# Fitting a nanobody to ribosomal protein uL18

How does a binder grip a surface where greasy side chains lie among charges of both signs? This site on the bacterial large ribosomal subunit protein uL18 has strands bearing tyrosines and aliphatic residues, bordered by arginines, lysines and glutamates. A nanobody must cover nonpolar surface while compensating the polar groups it takes out of water.

Target sequence: MGLYKKVNRNEKRLIRHKRIRKKVFGTAERPRLCVYKSLKYIYAQIIDDEKGHTLVAASSLEPEIKSRLTSTKSIEAAQYIGRVIAERAKEKGITKVVFDRGGYPYHGRVKALADAAREAGLEF

Starting nanobody: EVQLVESGGGVVQPGGSLRLSCAASGFTFDNYYDYWYRQAAGIERELIASIDQAGYTSYVDSVKGRFTISRDNSENTMYLQMNSLRAEDTGLYYCARMVLDNEYPDELYEYWGQGTLVTVSS

Folding the sequences together gives this model.
Amino acid sequence: MGLYKKVNRNEKRLIRHKRIRKKVFGTAERPRLCVYKSLKYIYAQIIDDEKGHTLVAASSLEPEIKSRLTSTKSIEAAQYIGRVIAERAKEKGITKVVFDRGGYPYHGRVKALADAAREAGLEF
Amino acid sequence: EVQLVESGGGVVQPGGSLRLSCAASGFTFDNYYDYWYRQAAGIERELIASIDQAGYTSYVDSVKGRFTISRDNSENTMYLQMNSLRAEDTGLYYCARMVLDNEYPDELYEYWGQGTLVTVSS
Repeated sequence: MGLYKKVNRNEKRLIRHKRIRKKVFGTAERPRLCVYKSLKYIYAQIIDDEKGHTLVAASSLEPEIKSRLTSTKSIEAAQYIGRVIAERAKEKGITKVVFDRGGYPYHGRVKALADAAREAGLEF
Repeated sequence: EVQLVESGGGVVQPGGSLRLSCAASGFTFDNYYDYWYRQAAGIERELIASIDQAGYTSYVDSVKGRFTISRDNSENTMYLQMNSLRAEDTGLYYCARMVLDNEYPDELYEYWGQGTLVTVSS
């Protein structure tokens, strides 16, 4: 029997995210950069929605990233994840994305992640 | 039913190798962060290695260069290859999976196995 732990859920955010997804769709040429925040960690994914496939990901859960951060859920963590996702995207030849704020308001950690990704070379 | 089952633990001498396996079953999502924790007696669990859906791996410094996490999606199994084992590597090793929905994240779930014991002693 495996252990089960519910990590995080925000129902109002999910409703907003479903509405955003009607307007935000990623392709191989311009995949979707999506942000998610749990209670403990920040996640970013770049997704080809035509194939239903994640091309690139980064999270403050990753041991090497976690070891470089004082907090895994701070503004500074979001900035770091934004830089990492952009660097990894560049390694895969991805320079253009469409941003999906994941049903979160565009400020704070979400904005910090997006700003850092742009500074690191992603266009959106 | 969702399950993660570890195997491959045992007793080895310092400098030896072990390969741990973690068989996953019952998962219907295809976007995962998979990882290994270890826990020595009297110490909190330590996340030591992770692998994401795209195959990117990450390690804590104490195991980097010695341990390799990998995943075989056709077998629904992840692995931890442990080389150059040291006495301080002794402990219970747990595989874990964080499930991510890349369309509509409704909930995040972290699943753990029951653990497999690794003992490094002469």

Nothing here is measured: all structures and effects on binding are computed. Each candidate is compared with the template, the best design so far, and every swap is in the binder.

## 1. S58Y

S58Y comes out far behind in the prediction. In the binder's CDR2 loop, Ser58 rests against target Glu62 and hydrogen-bonds to the backbone of target Glu64. The tyrosine variant cannot be placed reliably, which suggests that a ring is too bulky for this close polar contact.

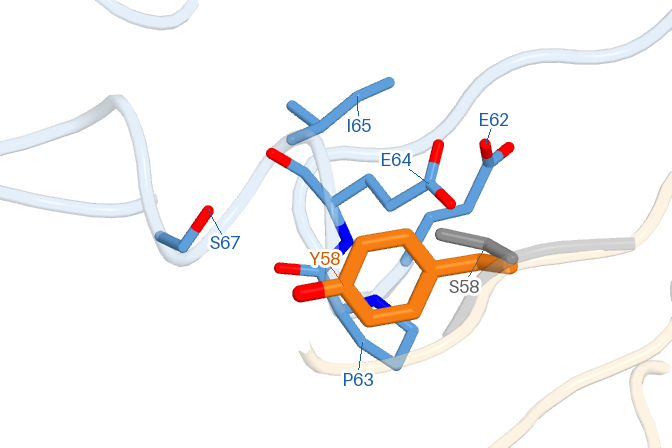
S58Y overlaid on the template's pose, with the old side chain gray, the new one orange, and target Glu62, Pro63, Glu64, Ile65 and Ser67 blue. Dashes in these pictures mark polar contacts in a single prediction; the discussion ignores those that don't recur across predictions.

## 2. A54V

With A54V, the nanobody is expected to be a stronger binder. Its Ala54 only grazes target Leu55 and Lys92, whereas valine settles against target Thr54 and Leu55, probably burying more nonpolar surface. Elsewhere, binder Gln53 gains a hydrogen bond to target Gln45, though binder Tyr33 loses those to target Ser59 and Glu62. This becomes the template.

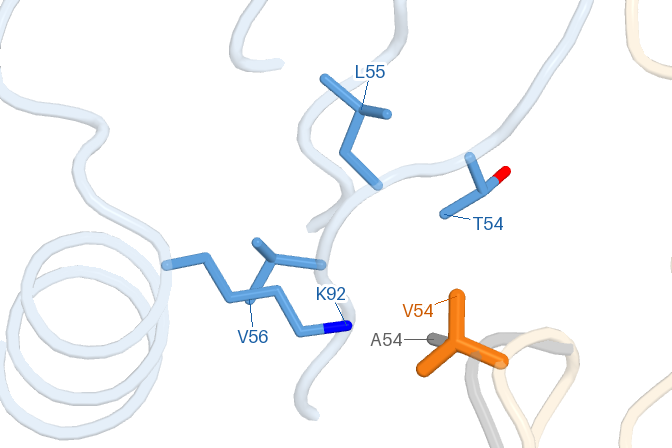
A54V beside target Thr54, Leu55, Val56 and Lys92.

## 3. Y56R

Y56R comes out ahead in the prediction and is kept. Binder Tyr56 lies against target Arg88 and hydrogen-bonds to it. Arginine gives up that bond, keeps the packing and forms a salt bridge with target Glu91, which seems to outweigh having two positive charges close together. Binder Tyr33 also regains its hydrogen bond to target Glu62.

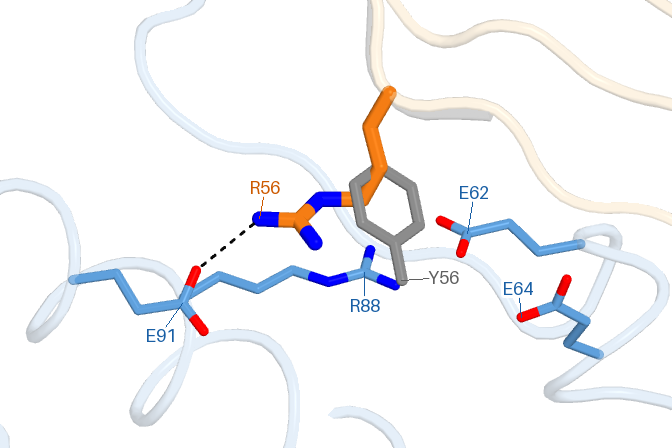
Y56R with target Glu62, Glu64, Arg88 and Glu91.

## 4. L100Y

The L100Y candidate is expected to be a weaker binder. In the template's CDR3, Leu100 merely brushes target Gln45, while tyrosine packs against it. The contacts do not explain the loss, but they show that added contact need not help.

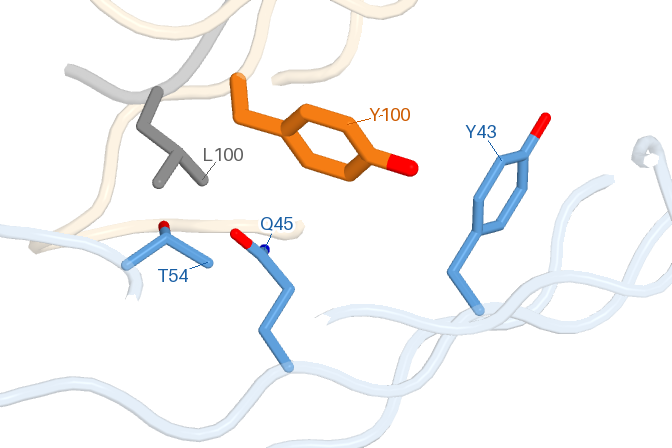
L100Y near target Tyr43, Gln45 and Thr54.

## 5. D52K

The prediction puts D52K far behind. Binder Asp52 sits near target Glu62, so reversing its charge looks attractive on paper, yet the lysine variant has no dependable pose. The longer side chain may not fit, or aspartate may help shape CDR2.

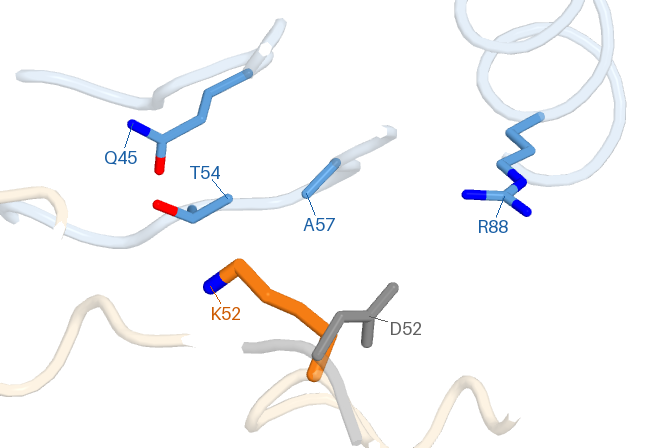
D52K with target Gln45, Thr54, Ala57 and Arg88.

## 6. Q53D

Q53D is expected to give a much weaker binder. Its Gln53 hydrogen-bonds to target Gln45 and leans on target Thr54. The shorter aspartate keeps the packing but bonds to that threonine instead. Partly burying a charge without a positive partner may be the cost.

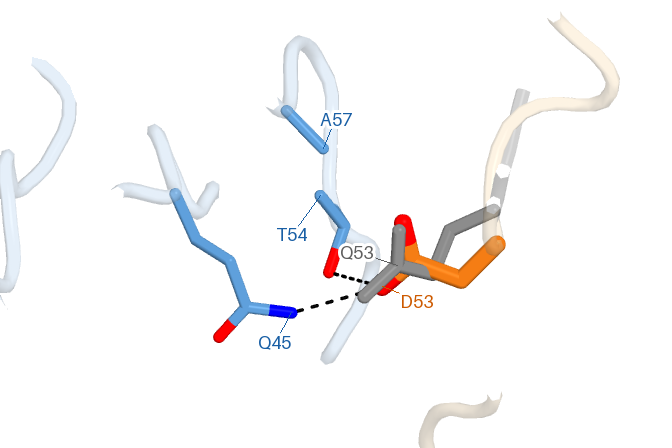
Q53D beside target Gln45, Thr54 and Ala57.

## 7. L100N and D106L

Together, L100N and D106L come out behind in the prediction. Binder Asn100 only skims target Gln45, Ile47 and Thr54. Binder position 106 trades a hydrogen bond to target His17 for packing against target Leu14, and binder Met98 loses touch with target Val7. Neither swap can be blamed separately.

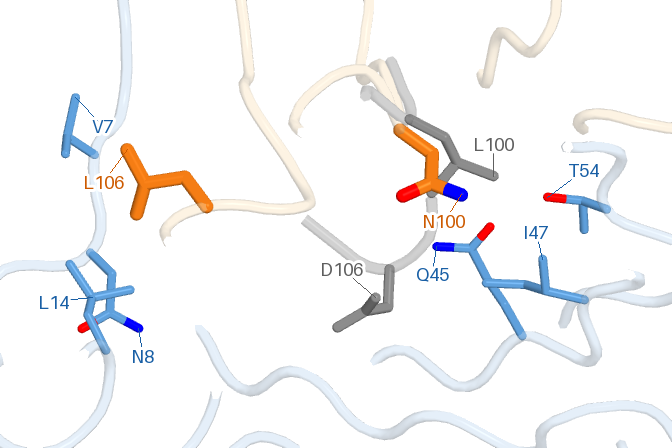
L100N and D106L, with the old binder overlaid on the new pose, near target Val7, Leu14, Gln45, Ile47 and Thr54.

## 8. V54E and S58L

A candidate carrying V54E and S58L is expected to be a far weaker binder. No trustworthy pose emerges, so the template must supply the clues. Glutamate puts charge where binder Val54 meets target Leu55, and leucine lacks the hydroxyl that binder Ser58 offers the backbone of target Glu64. Either could hurt.

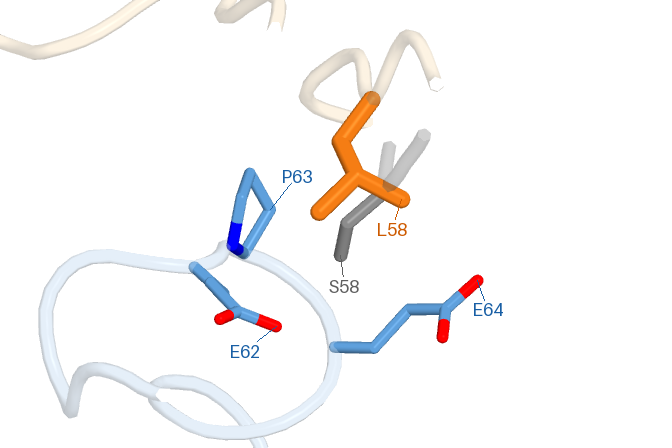
S58L with target Glu62, Pro63 and Glu64.

## 9. Y33R and Y59M

Y33R with Y59M falls far behind in the prediction. In CDR1, binder Tyr33 lies across target Ser59, Leu61 and Glu62, hydrogen-bonding to the last. Binder Tyr59 bonds to target Glu64 through its backbone, which methionine could also do. That makes losing the Tyr33 ring the likelier problem, but the swaps are not separated and the variant's placement is uncertain.

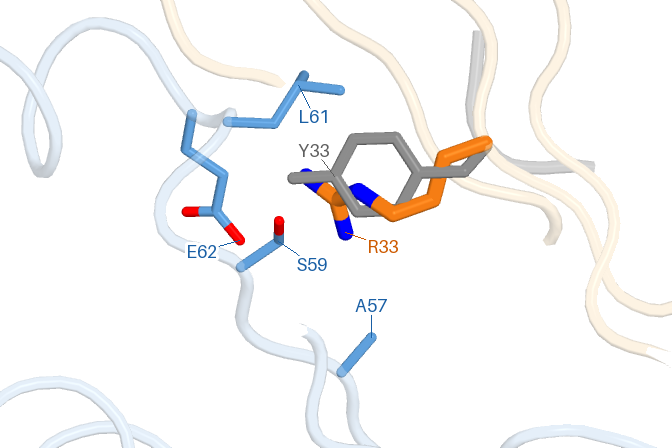
Y33R overlaid on the template's pose, with target Ala57, Ser59, Leu61 and Glu62.

## 10. S50G

With S50G, a much weaker binder is expected. In the binder's CDR2, Ser50 makes only glancing contact with target Leu61, Glu62 and Pro63, too little to explain why the variant finds no convincing pose. Glycine might loosen the local backbone.

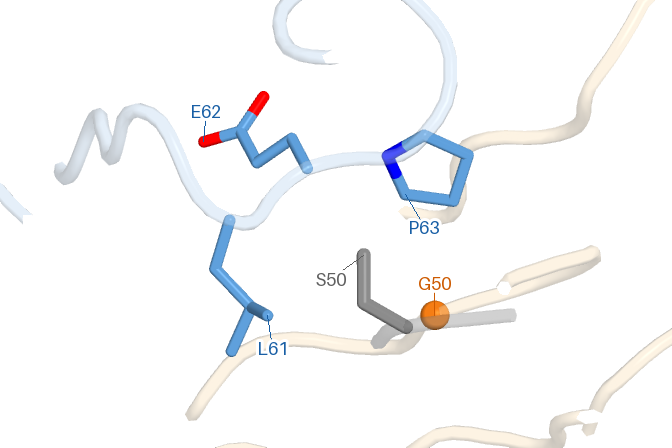
S50G near target Leu61, Glu62 and Pro63.

## 11. S50R

S50R lands far behind in the prediction. A long, charged side chain replaces the light touch on target Leu61 to Pro63, and the complex cannot be modelled with confidence. Since shrinking and enlarging both fare badly, serine may suit a confined space while supporting the loop.

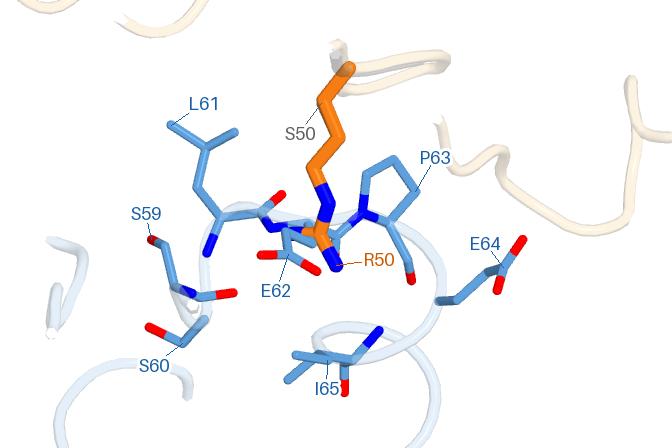
S50R overlaid on the template's pose, along target Ser59 through Ile65.

## 12. D30G

D30G comes out about level in the prediction. Neither aspartate nor glycine at this CDR1 position holds a lasting contact with the target, consistent with the indifference. Binder Trp112 picks up contact with target Leu3 to no evident benefit, and the template stays.

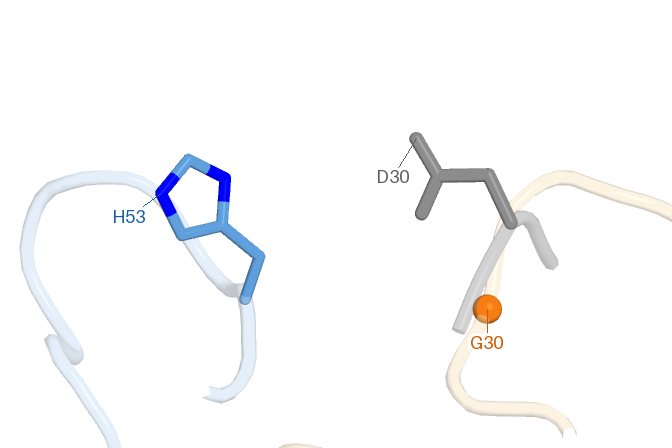
D30G with target His53.

## 13. D30L and S58Y

Combining D30L and S58Y is expected to make a far weaker binder. Binder Asp30 has no regular target partner, whereas Ser58 packs and hydrogen-bonds at target Glu64. The pose is unresolved, as with S58Y alone in candidate 1, so that swap is the probable cause.

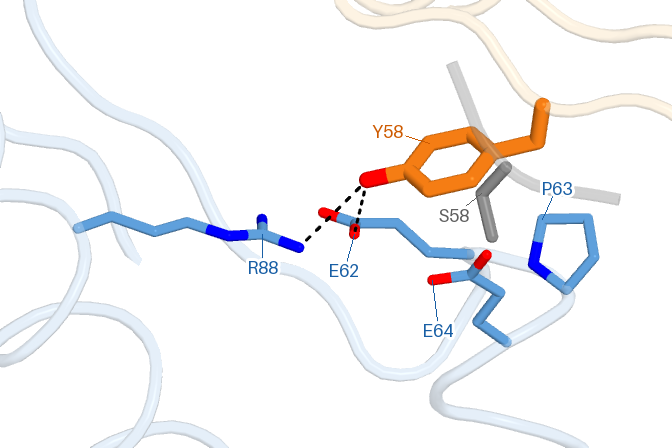
S58Y beside target Glu62, Pro63, Glu64 and Arg88.

## 14. Y33R and S58Y

In the prediction, Y33R plus S58Y comes out far behind. The pair removes both the binder's ring over target Ser59, Leu61 and Glu62 and its serine at target Glu64, leaving no credible pose. S58Y could account for this by itself, so we learn little about Y33R.

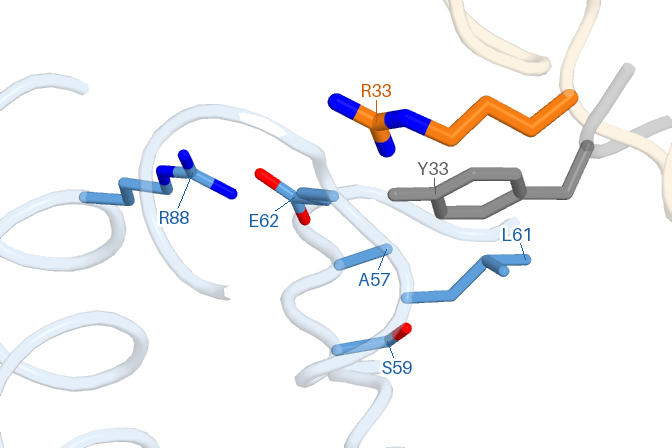
Y33R with target Ala57, Ser59, Leu61, Glu62 and Arg88.

## 15. D106N

The D106N candidate is expected to be a stronger binder and becomes the template. Binder Asp106 hydrogen-bonds to target His17, while the neutral asparagine rests on target Tyr104 in a shifted pose. Binder Asp101 and Glu103 now form salt bridges with target Arg19 and Arg21, respectively. Binder Leu100 meets target Tyr43, although binder Met98 leaves target Val7. Removing one charge may let CDR3 settle where its other acids pair better.

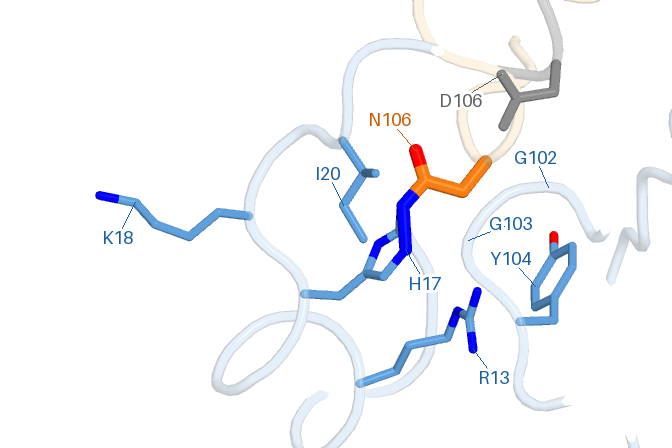
D106N, with the old binder overlaid on the new pose, near target Arg13, His17, Gly103 and Tyr104.

## 16. S58V

S58V ends up far behind in the prediction. Binder Ser58 fits against target Glu62 and Glu64, bonding to the latter's backbone. Even the modest valine yields no reliable pose, suggesting that the position needs the hydroxyl, very little bulk, or both.

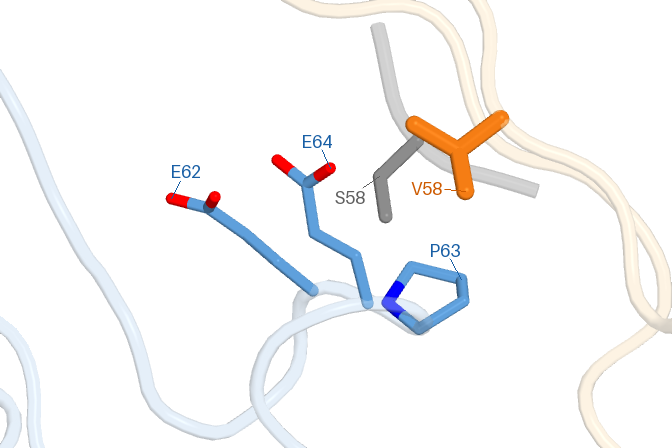
S58V beside target Glu62, Pro63 and Glu64.

## 17. Q53P and M98V

With Q53P and M98V, the candidate comes out ahead in the prediction, and both swaps enter the template. Binder Pro53 forgoes the hydrogen bond to target Gln45 but nestles against target Thr54 and Ala57, so that bond appears dispensable. Binder Val98 touches target Tyr43, as methionine does. Elsewhere, binder Tyr33 and Tyr111 gain packing on target Ala58 and Val7, respectively, and binder Asn106 bonds to the backbone of target Gly103. Proline may steady CDR2, but the credit belongs to the pair.

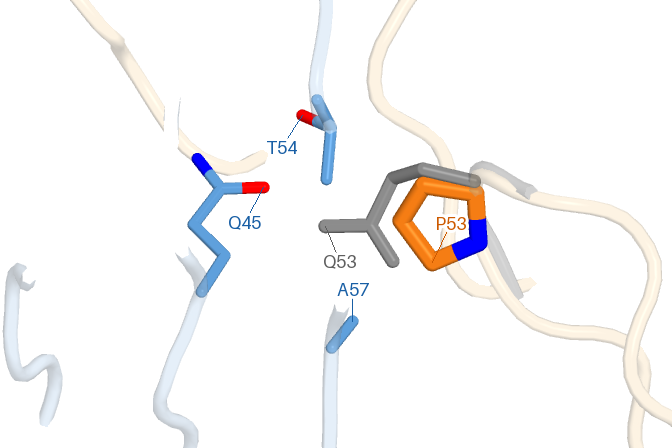
Q53P with target Gln45, Thr54 and Ala57.

## 18. R56Y and L108Q

R56Y with L108Q is expected to give a weaker binder. Binder Tyr56 recovers its hydrogen bond to target Arg88 but cannot form the salt bridge with target Glu91. Binder Leu108 covers target Tyr36, Ser38 and Tyr43, whereas glutamine reaches only the serine. The pose shifts, and binder Tyr33 and Pro53 lose some packing. Both swaps plausibly contribute, and neither is kept.

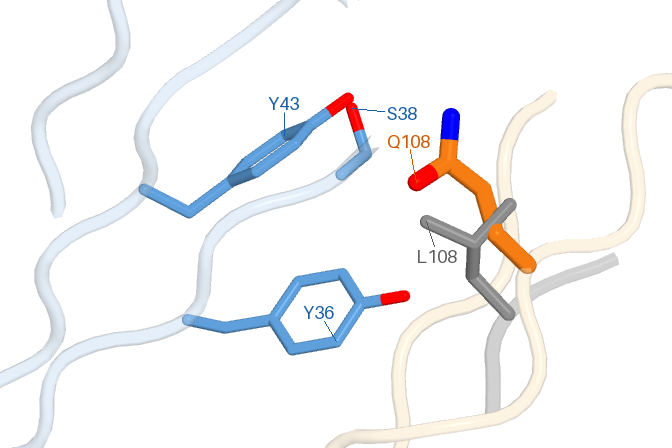
L108Q, with the old binder overlaid on the new pose, near target Tyr36, Ser38 and Tyr43.

## The resulting design

Candidate 17 is the best overall. It carries Q53P, A54V, Y56R, M98V and D106N, has a confidently modelled interface, and is expected to be a far stronger binder than the start.

Final sequence: EVQLVESGGGVVQPGGSLRLSCAASGFTFDNYYDYWYRQAAGIERELIASIDPVGRTSYVDSVKGRFTISRDNSENTMYLQMNSLRAEDTGLYYCARVVLDNEYPNELYEYWGQGTLVTVSS

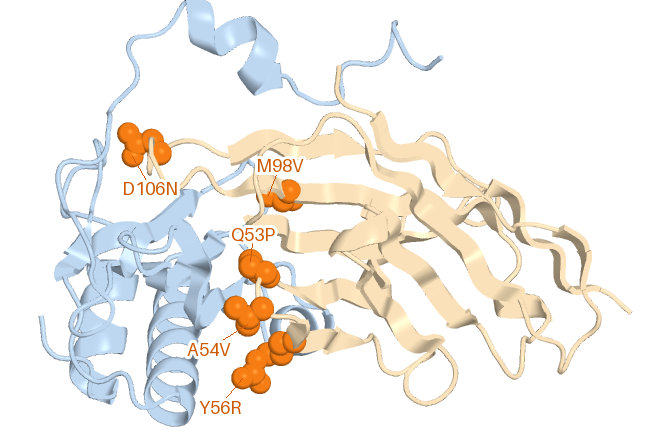
The final complex, with the target pale blue, the binder pale orange and side chains that differ from the start as orange spheres.

## What this target wants

The predictions favor nonpolar packing over the target's strands. Binder Pro53 and Val54 cover target Thr54, Leu55 and Ala57, while binder Val98, Leu100 and Leu108 gather around target Tyr36 and Tyr43. Binder Tyr33 supplies both a ring and hydrogen bonds along target Ala58, Ser59 and Glu62.

Around that core, they favor well-placed charges: binder Arg56 facing target Glu91, binder Lys64 facing target Glu64, and binder Asp101 and Glu103 facing target Arg19, Arg21 and Lys22. At binder position 106, neutral asparagine is preferred to aspartate.

They also favor keeping the binder's small, polar Ser50 and Ser58, along with Asp52 despite its like-charged neighbor. The binder swaps to avoid, on these predictions, are larger side chains at 58, glycine or arginine at 50, lysine at 52, aspartate at 53 and tyrosine at 100.